The target is a DNA-binding protein from Enterobacterales, possibly a single domain of it: MSVWLTAKECASLPGMPGREHNVRNKLDKYAGGNTEYRRRREGTKAFEYHIDCLPDVARAAVQSRMARQVLAETST

The starting antibody Fv, numbered sequentially along its heavy (H:) and light (L:) chains, with target residues left unprefixed: VH: QVQLQQSGAELVKPGASVKISCKASGYTSTRIWMNWVKQRPGKGLEWIGQIYLGNGITNYNGKFKGKATLTADKSSSTAYMQFSSLTSEDSAVYFCARGSDYYPDTLAYWGQGTTLTVSS VL: DIQMTQTTSSLSASLGDRVSISCRASQDVDNDLNWYQQKPDGTVKLLIHYTKYLASGVPSRFSGSGFGTDYSLTITNLEQEDIATYFCQQTLKIPETFGAGTKLEIK

Modelled complex:
Amino acid sequence: MSVWLTAKECASLPGMPGREHNVRNKLDKYAGGNTEYRRRREGTKAFEYHIDCLPDVARAAVQSRMARQVLAETST
Amino acid sequence: QVQLQQSGAELVKPGASVKISCKASGYTSTRIWMNWVKQRPGKGLEWIGQIYLGNGITNYNGKFKGKATLTADKSSSTAYMQFSSLTSEDSAVYFCARGSDYYPDTLAYWGQGTTLTVSS
Amino acid sequence: DIQMTQTTSSLSASLGDRVSISCRASQDVDNDLNWYQQKPDGTVKLLIHYTKYLASGVPSRFSGSGFGTDYSLTITNLEQEDIATYFCQQTLKIPETFGAGTKLEIK
């Protein structure tokens, strides 16, 4: 249903800084402390961020990756 | 093309409140941050804060928390900055500036500036 | 807060010259650094974002470089319209911060 990503998972995306701690700073800025956009990932100490708080170019890249994964899973 | 039109110059007394507007026109999106920047004569640029037009999330420079309040009306593509308890230190030109579609932290579009004068 | 230092407050050069304006951050900003031009009439525009990428409509005689804490803006073949004050800005951490500016004059 909703897509949630850690700072590490966002570091590979266009429009994001390369280093994880800088990615986390950006994502915290975009989320602004709103739990609709940031939450603790179940079973970990990491925070994860809702896809809607990403820059548009990064969000598009995530959506494209998900579409490819669905097609790959259904073709076998 | 995006254009940002700010409200006109303000002359106010110490202790007053003022609300400055910034209306976006042209192709606009609610998935952008509107930023506010202060410039005093002989001083550089100071970032005040930003508001996300889509949902009203704000980030403030701690120096301006309690002094400035950012709001937005996404139906009219207008952002507002309200000051309270004005002093002569608040006399400045104030800019709104919109983030880039690709990199929301760039200030790709700037308003013309609003001059605020706080005088007894 | 991250402080941005533009050591040169004023720079004088001739038409056709090449100039560089430096900007030093108090800590690593991971190339999250922009450059702005403010004309004498007060209008501001984005020149360069993320260290080196030209904004739309900016002439190729403008370029940016740097990494870590040390960044520069280079203008080649100076023209009369380049008379302005130039500001760097980091956007990695809140509060976002600007350098004090470097005023470019043509002699």
């Amino acid at each position: 249903m909703s897509v949630w990503l850690t700072a590490k998972e966002c570091a590979s995306l266009p429009g994001m800084p390369g280093r994880e701690h800088n990615v986390r700073n950006k994502l915290d800025k975009y989320a602004g402390g709103n739990t609709e956009y940031r939450r603790r990932r179940e079973g970990t100490k990491a925070f994860e961020y809702h896809i809607d708080c990403l820059p548009d170019v990064a969000r598009a890249a995530v959506q494209s990756r998900m579409a490819r994964q669905v097609l790959a899973e259904t073709s076998t | 093309q995006v254009q940002l039109q700010q409200s006109g110059a303000e002359l106010v007394k110490p202790g007053a409140s003022v609300k400055i507007s910034c209306k976006a026109s042209g192709y606009t999106s609610t998935r952008i941050w509107m930023n506010w920047v202060k410039q005093r004569p002989g001083k550089g640029l100071e970032w005040i804060g930003q508001i996300y037009l889509g949902n009203g999330i704000t980030n403030y420079n701690g120096k301006f928390k309690g002094k400035a309040t950012l709001t937005a009306d996404k139906s009219s593509s207008t952002a507002y900055m309200q000051f309270s308890s004005l002093t002569s230190e608040d006399s400045a030109v104030y800019f709104c500036a919109r983030g880039s579609d690709y990199y929301p932290d760039t200030l790709a579009y700037w308003g013309q500036g609003t001059t605020l004068t706080v005088s007894s | 807060d991250i402080q941005m230092t533009q050591t040169t407050s004023s720079l004088s050069a001739s038409l056709g010259d090449r100039v560089s304006i430096s900007c030093r951050a108090s800590q690593d900003v991971d190339n999250d650094l922009n450059w702005y031009q403010q004309k004498p009439d007060g209008t501001v525009k984005l020149l360069i974002h993320y260290t080196k990428y030209l904004a739309s409509g900016v002439p190729s005689r403008f370029s940016g470089s740097g990494f870590g804490t040390d960044y520069s803006l280079t203008i080649t073949n100076l023209e009369q319209e380049d008379i302005a004050t130039y500001f760097c800005q980091q956007t990695l951490k809140i509060p976002e911060t600007f350098g004090a500016g470097t005023k470019l004059e043509i002699k």

None of these binders was made or assayed, so every structure and binding effect is a prediction.

The first design, L:D28E + L:L92S, was predicted to bind worse than the start. In CDR-L1, L:Asp28 had formed a salt bridge with Arg19, while L:Leu92 in CDR-L3 had rested against the helical Asn22. Glutamate kept the charge at a longer reach and serine gave up nonpolar surface, but no reliable complex emerged to show which mattered.

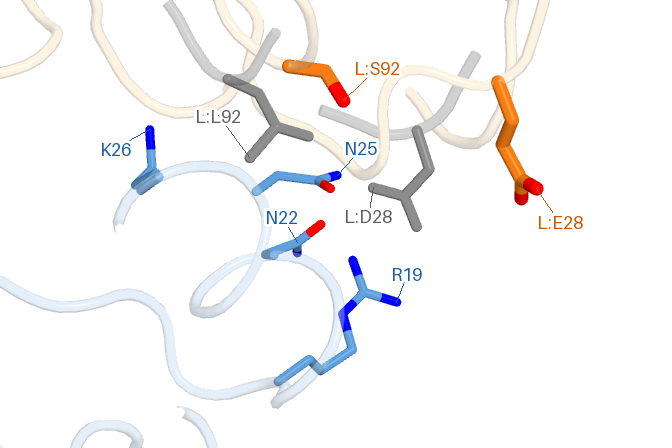
L:D28E + L:L92S near Arg19, Asn22, Asn25 and Lys26, with old side chains gray, new ones orange and target residues blue. Here and below, any dashes link polar atoms that lie close in one sampled model; the text goes by what most predictions agree on, which may be fewer bonds.

H:Y52Q + L:K93N was predicted to bind better and became the running best. The contacts did not explain why: neither residue at H:52 in CDR-H2 engaged the target consistently, and L:Asn93 only grazed Asn25, as the lysine had.

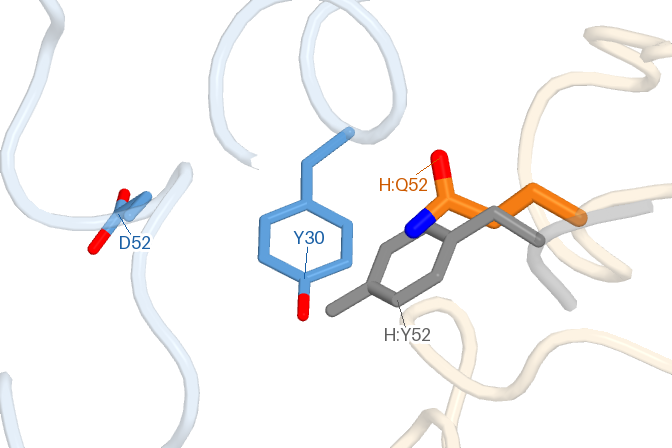
H:Y52Q with the target's Tyr30 and Asp52.

Adding H:Y102Q + L:Y50I improved predicted binding again, and both edits were kept. In CDR-H3, H:Tyr102 had lain against Asp56 and Val57; glutamine stayed against Val57 and hydrogen-bonded to its backbone, a plausible use for a flexible amide. In CDR-L2, L:Ile50 lost the tyrosine's faint touch on Pro17, which L:Leu92 now contacted. Neither edit could be credited alone.

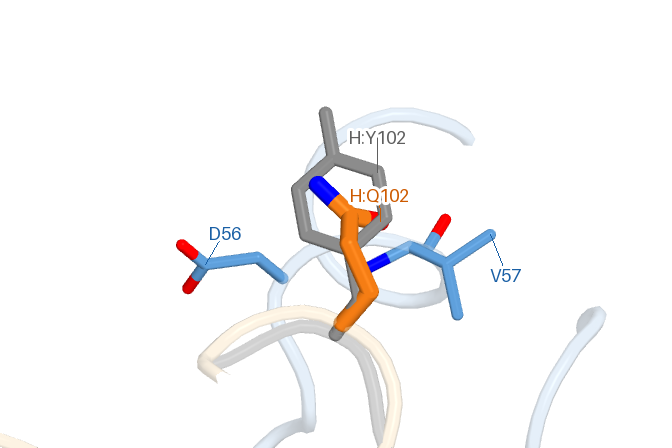
H:Y102Q beside Asp56 and Val57.

H:Q50W + H:I57V + L:D30Y + L:L92H was predicted to bind far worse. H:Trp50 covered Lys29 and Tyr30, where glutamine had only skimmed Lys29, and L:His92 left Pro17 and Asn22 to hydrogen-bond with Asn25. The shorter H:Val57 kept Tyr37 but lost Ala31 and Asn34. L:Tyr30 gave up the aspartate's hydrogen bonds to Asn22 and the Gly18 and Arg19 backbone, suggesting that a bulky ring suited this loop poorly.

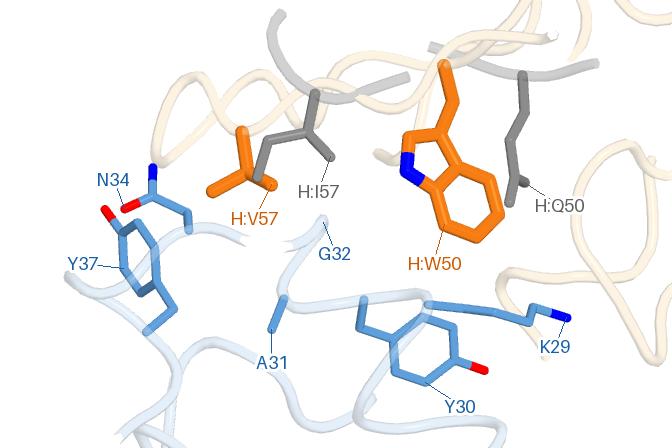
H:Q50W + H:I57V among Lys29, Tyr30, Ala31, Asn34 and Tyr37.

With H:Q102M + L:D30N, the prediction was for worse binding. H:Met102 still lay against Val57 but lost the backbone hydrogen bond. L:Asn30, though nearly aspartate's shape, merely leaned on Asn22 and let go of the Gly18 and Arg19 backbone. Either polar loss may have contributed.

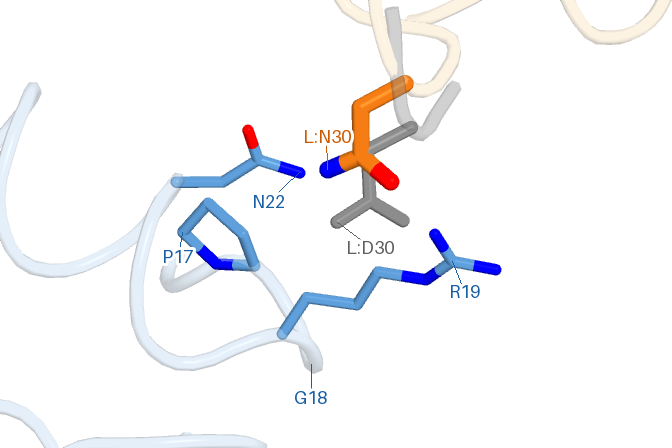
L:D30N near Pro17, Gly18, Arg19 and Asn22.

H:Q102A + L:L92T left predicted binding about the same, so the running best stood. H:Ala102 only brushed Pro55, Asp56 and Val57, and L:Thr92 traded leucine's packing against Pro17 and Asn22 for glancing contacts. New packing of H:Gln50 against Lys29 and L:Asp30 against Arg19 may have compensated; evidently the H:Gln102 hydrogen bond was dispensable here.

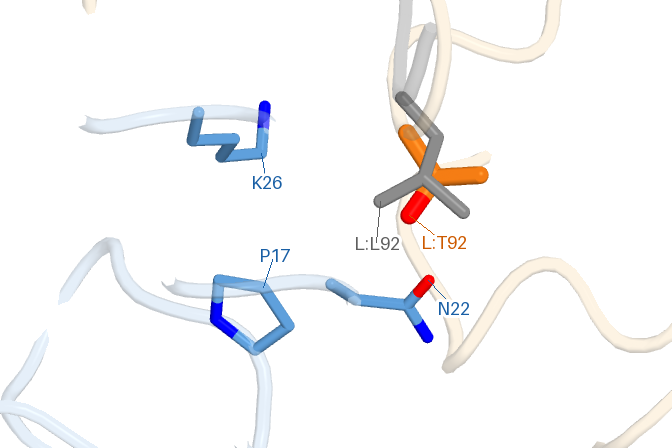
L:L92T with Pro17, Asn22 and Lys26.

The CDR-H2 pair H:I57L + H:N59S was predicted to bind worse. Leucine, branching farther from the backbone than isoleucine, kept Asn34 and Tyr37 but lost Ala31. H:Ser59 preserved the asparagine's hydrogen bond to the Lys29 backbone, and H:Arg31 gained a salt bridge with Asp52, so the contacts offered little explanation.

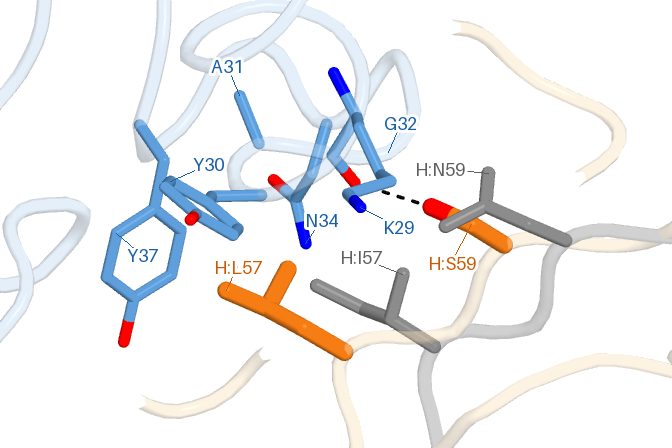
H:I57L + H:N59S beside Lys29, Ala31, Asn34 and Tyr37.

Far worse binding was predicted for H:N55Y + L:T91E, which gave no dependable pose. H:Asn55 had sat at the fringe by Tyr37, and L:Thr91 had hydrogen-bonded through its backbone to Lys26 and Lys29. An acid might seem suited to those lysines, but either larger side chain could have crowded the interface.

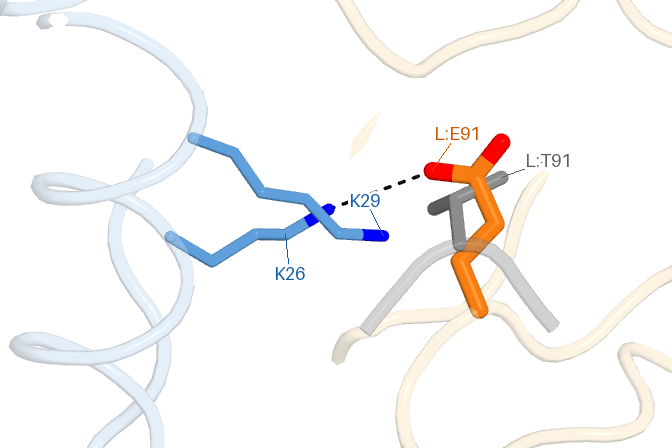
L:T91E near Lys26 and Lys29.

L:D32P + L:N93P was also predicted to bind worse. L:Asp32 had formed a salt bridge with Lys26, and L:Asn93 a hydrogen bond with Asn25 in the running best. Neither proline held a contact. Besides removing polar groups, they may have reshaped the loops, since distant contacts at Asp56 and Val57 vanished too.

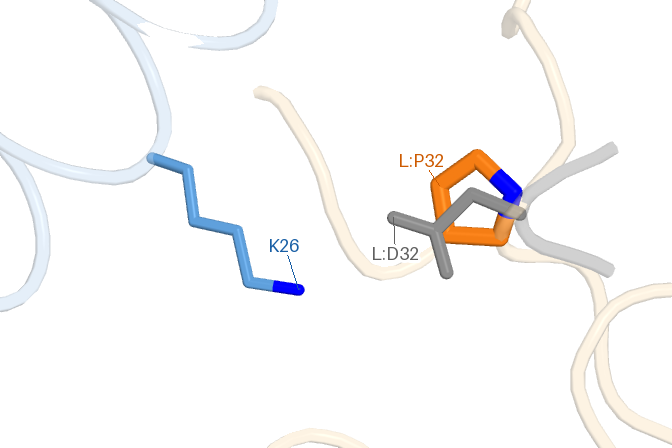
L:D32P with Lys26.

H:W33F + H:D101R was predicted to bind better and took over as the running best. H:Asp101 had faced Asp56, acid against acid; arginine kept the hydrogen bond between their backbones and turned the repulsion into a salt bridge, while H:Arg31 relinquished its own bridge to Asp56. In CDR-H1, H:Phe33 lay against Lys29 where tryptophan had met Tyr30, and H:Gln50 gained a hydrogen bond to Lys29. The charge reversal was an attractive explanation, but it was not isolated.

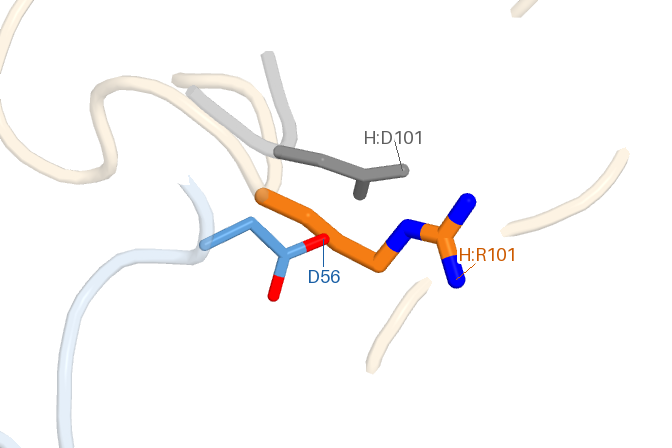
H:D101R beside Asp56.

Predicted binding was essentially unchanged by H:F33S + H:Q102E + H:D105H + L:T91S, and the edits were dropped. H:Ser33 lost Lys29, and H:Glu102 left Val57 for a backbone hydrogen bond with Asp56, bringing like charges together. H:His105 forfeited the aspartate's salt bridges to Lys26 and Lys29 but stayed against Lys26 and Tyr30 and hydrogen-bonded to the Cys53 backbone. L:Ser91 retained the backbone bond to Lys26. A shift in pose may have offset the losses.

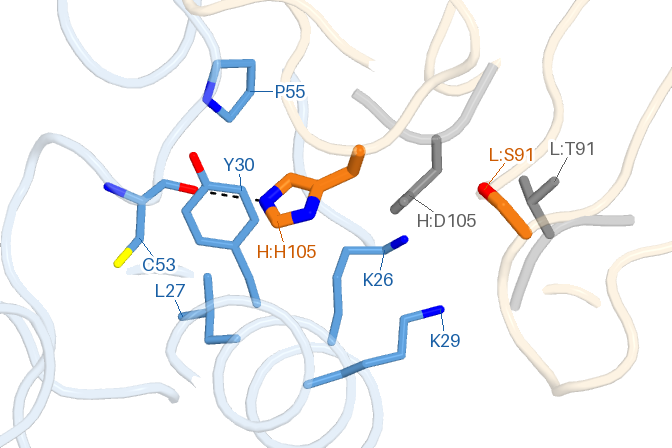
H:D105H + L:T91S near Lys26, Lys29, Tyr30 and Cys53.

H:Y103S + H:D105L + L:D28G + L:L92Y was predicted to bind far worse, and could not be placed convincingly on the target. It removed the H:Tyr103 ring from Gly15 and Val57, the acids facing Lys26, Lys29 and Arg19, and the leucine against Pro17 and Asn22. Losing so much charge pairing at once probably hurt.

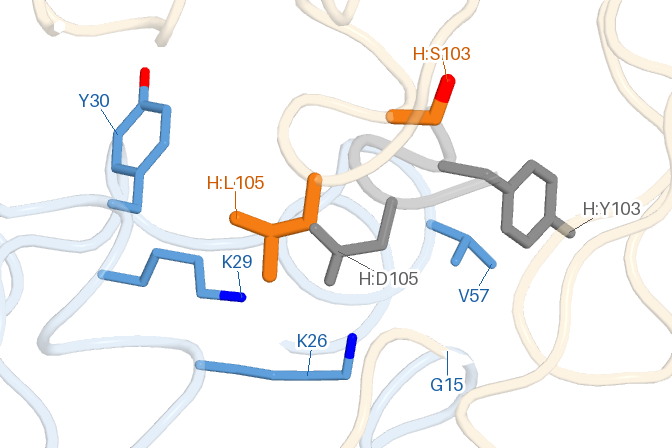
H:Y103S + H:D105L with Gly15, Lys26, Lys29, Tyr30 and Val57.

For L:D30Q + L:T91V, predicted binding was far worse. L:Gln30 kept the packing against Pro17 and Arg19 and the hydrogen bond to Asn22, but missed the Gly18 and Arg19 backbone. L:Val91, similar in shape to threonine, retained the backbone bond to Lys26. The lost loop bonds were the visible difference and a possible cause.

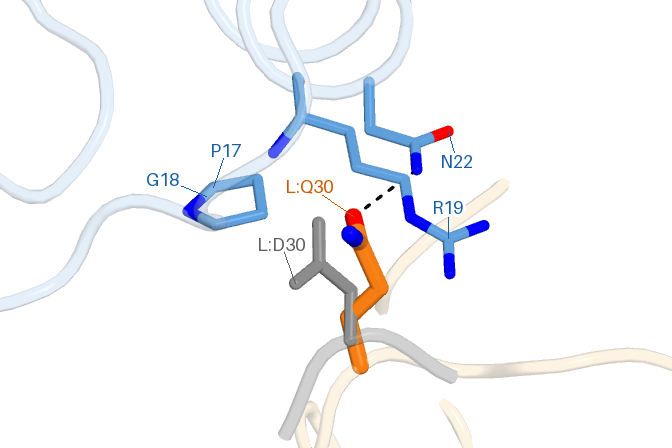
L:D30Q against Pro17, Gly18, Arg19 and Asn22.

H:Y103M + L:D30Y was likewise predicted to bind far worse. Methionine lost the contacts H:Tyr103 had made with Gly15 and Val57. L:Tyr30 spread over Arg19, His21 and Asn22, hydrogen-bonding through its backbone but leaving Pro17 and Gly18. The pose moved, and H:Phe33 and H:Gln50 lost Lys29, so accommodating the ring may have come at a price elsewhere.

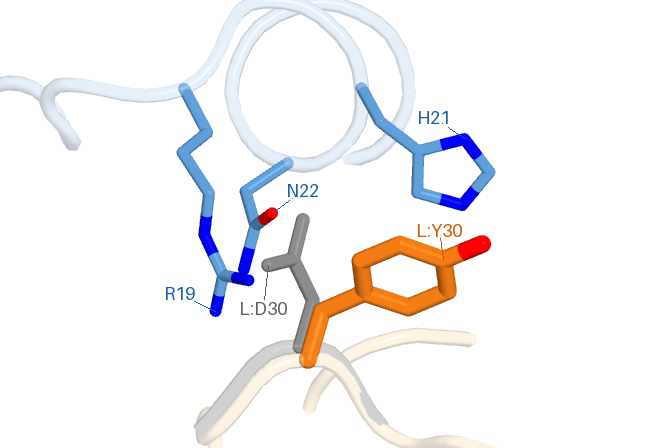
L:D30Y near Arg19, His21 and Asn22, with the old binder laid onto the new pose.

H:R31L + L:I50Y was predicted to bind about as well as the running best, which stayed. H:Leu31 exchanged the arginine's contact with Tyr37 and hydrogen bond to the Asp52 backbone for packing against Tyr30 and Cys53. The restored L:Tyr50 extended beyond isoleucine's contact with Gly15 to Met16, hydrogen-bonding to Lys26 and the Gly15 backbone. These richer contacts brought no net gain.

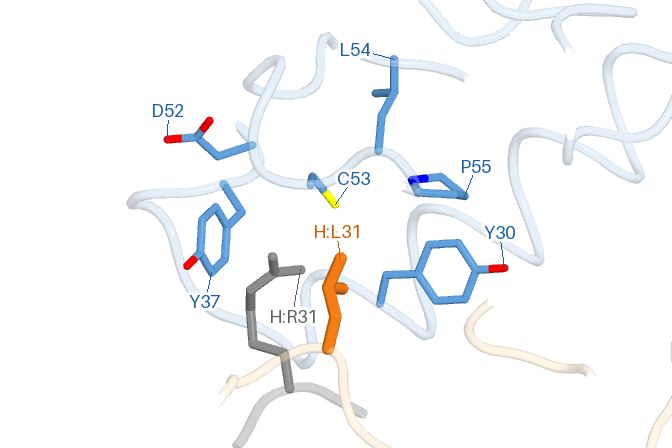
H:R31L among Tyr30, Tyr37, Asp52 and Cys53.

The prediction for H:Q50R + H:R101V was far worse binding. H:Arg50 replaced a hydrogen bond to Lys29 with a nearby positive charge. H:Val101 kept its backbone bond and packing with Asp56 but could not form the salt bridge, which passed back to H:Arg31. Both edits plausibly worsened the charge match.

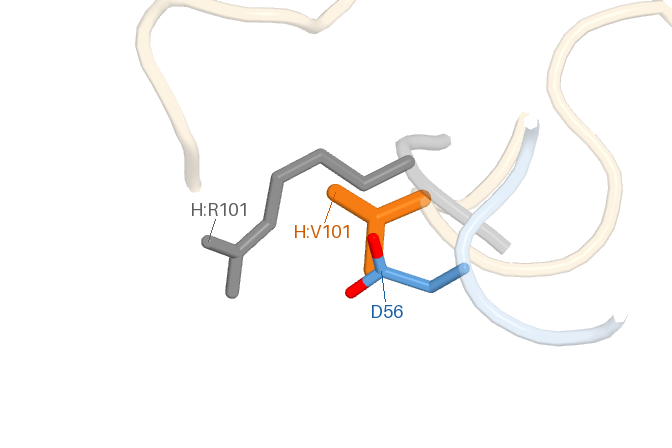
H:R101V beside Asp56.

H:S100D + H:T106G + L:D30Q + L:T91V was predicted to bind better, and all four edits entered the running best. The light-chain pair had fared badly alone, so the difference lay with the CDR-H3 edits, although neither position steadily touched the target before or after. They perhaps let the loop settle differently: H:Gln102 took over the backbone bond with Asp56, H:Arg101 now paired with Asp52, and H:Tyr103 hydrogen-bonded to Lys26. L:Val91 kept its bond to Lys26, and this time L:Gln30 reached the Gly18 and Arg19 backbone.

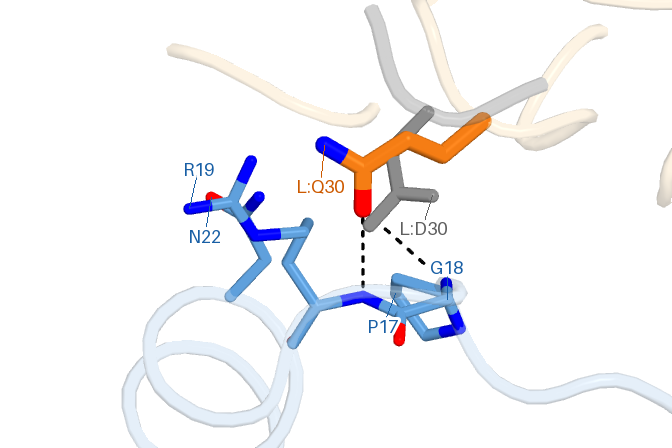
L:D30Q with Pro17, Gly18, Arg19 and Asn22.

H:R31P + H:F33G + H:R101T + H:Y103I was predicted to bind far worse and yielded no trustworthy complex. Gone were the arginine bonded to the Tyr30 backbone, the ring against Lys29, the arginine paired with Asp52 and the tyrosine spanning Lys26 and Pro55. Proline and glycine may also have disturbed CDR-H1.

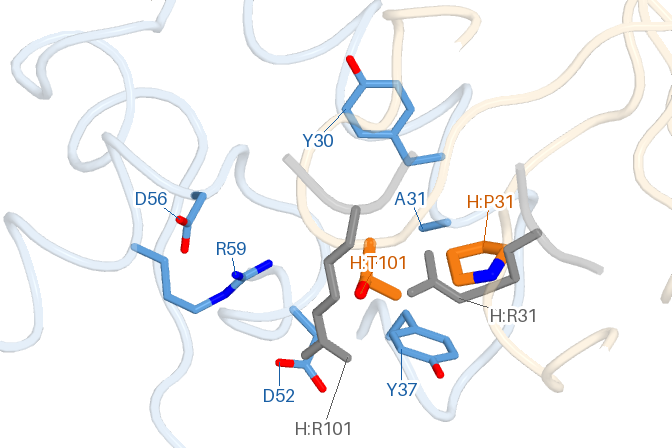
H:R31P + H:R101T near Tyr30, Tyr37, Asp52, Asp56 and Arg59.

The best design overall carried H:W33F + H:Y52Q + H:S100D + H:D101R + H:Y102Q + H:T106G + L:D30Q + L:Y50I + L:T91V + L:K93N. It was predicted to bind far better than the start, with a confidently modelled interface.

Its sequence was: VH: QVQLQQSGAELVKPGASVKISCKASGYTSTRIFMNWVKQRPGKGLEWIGQIQLGNGITNYNGKFKGKATLTADKSSSTAYMQFSSLTSEDSAVYFCARGDRQYPDGLAYWGQGTTLTVSS VL: DIQMTQTTSSLSASLGDRVSISCRASQDVQNDLNWYQQKPDGTVKLLIHITKYLASGVPSRFSGSGFGTDYSLTITNLEQEDIATYFCQQVLNIPETFGAGTKLEIK

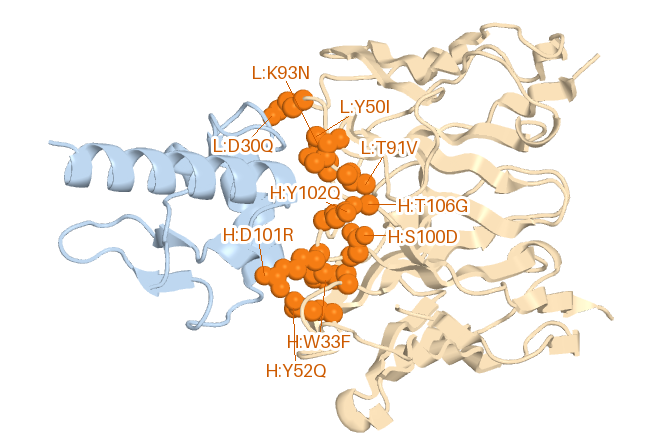
The final complex, with the target pale blue, the binder pale orange and side chains that differ from the start as orange spheres.

Taken together, the predictions favored acids around the target's Lys26 and Lys29, supplied by H:Asp105, L:Asp32 and L:Glu96, with a neutral hydrogen-bonding partner at H:50. Toward Asp52 and Asp56 they favored a positive charge at H:101. Ring-shaped side chains covered the surface between: H:Phe33 against Lys29, H:Tyr103 against Pro55 and H:Pro104 against Tyr30. The Pro17 to Arg19 loop and Asn22 suited a polar residue at L:30 able to reach the loop's backbone, meaning aspartate or, with the altered CDR-H3, glutamine. H:31, H:102 and L:92 appeared more forgiving.

The predictions argued against tyrosine at L:30, a positive charge beside Lys29, prolines at L:32 and L:93, replacing H:Tyr103, and stripping several charge pairs at once. All of these came from combined edits, and even residues making no contact could change how an interface edit fared.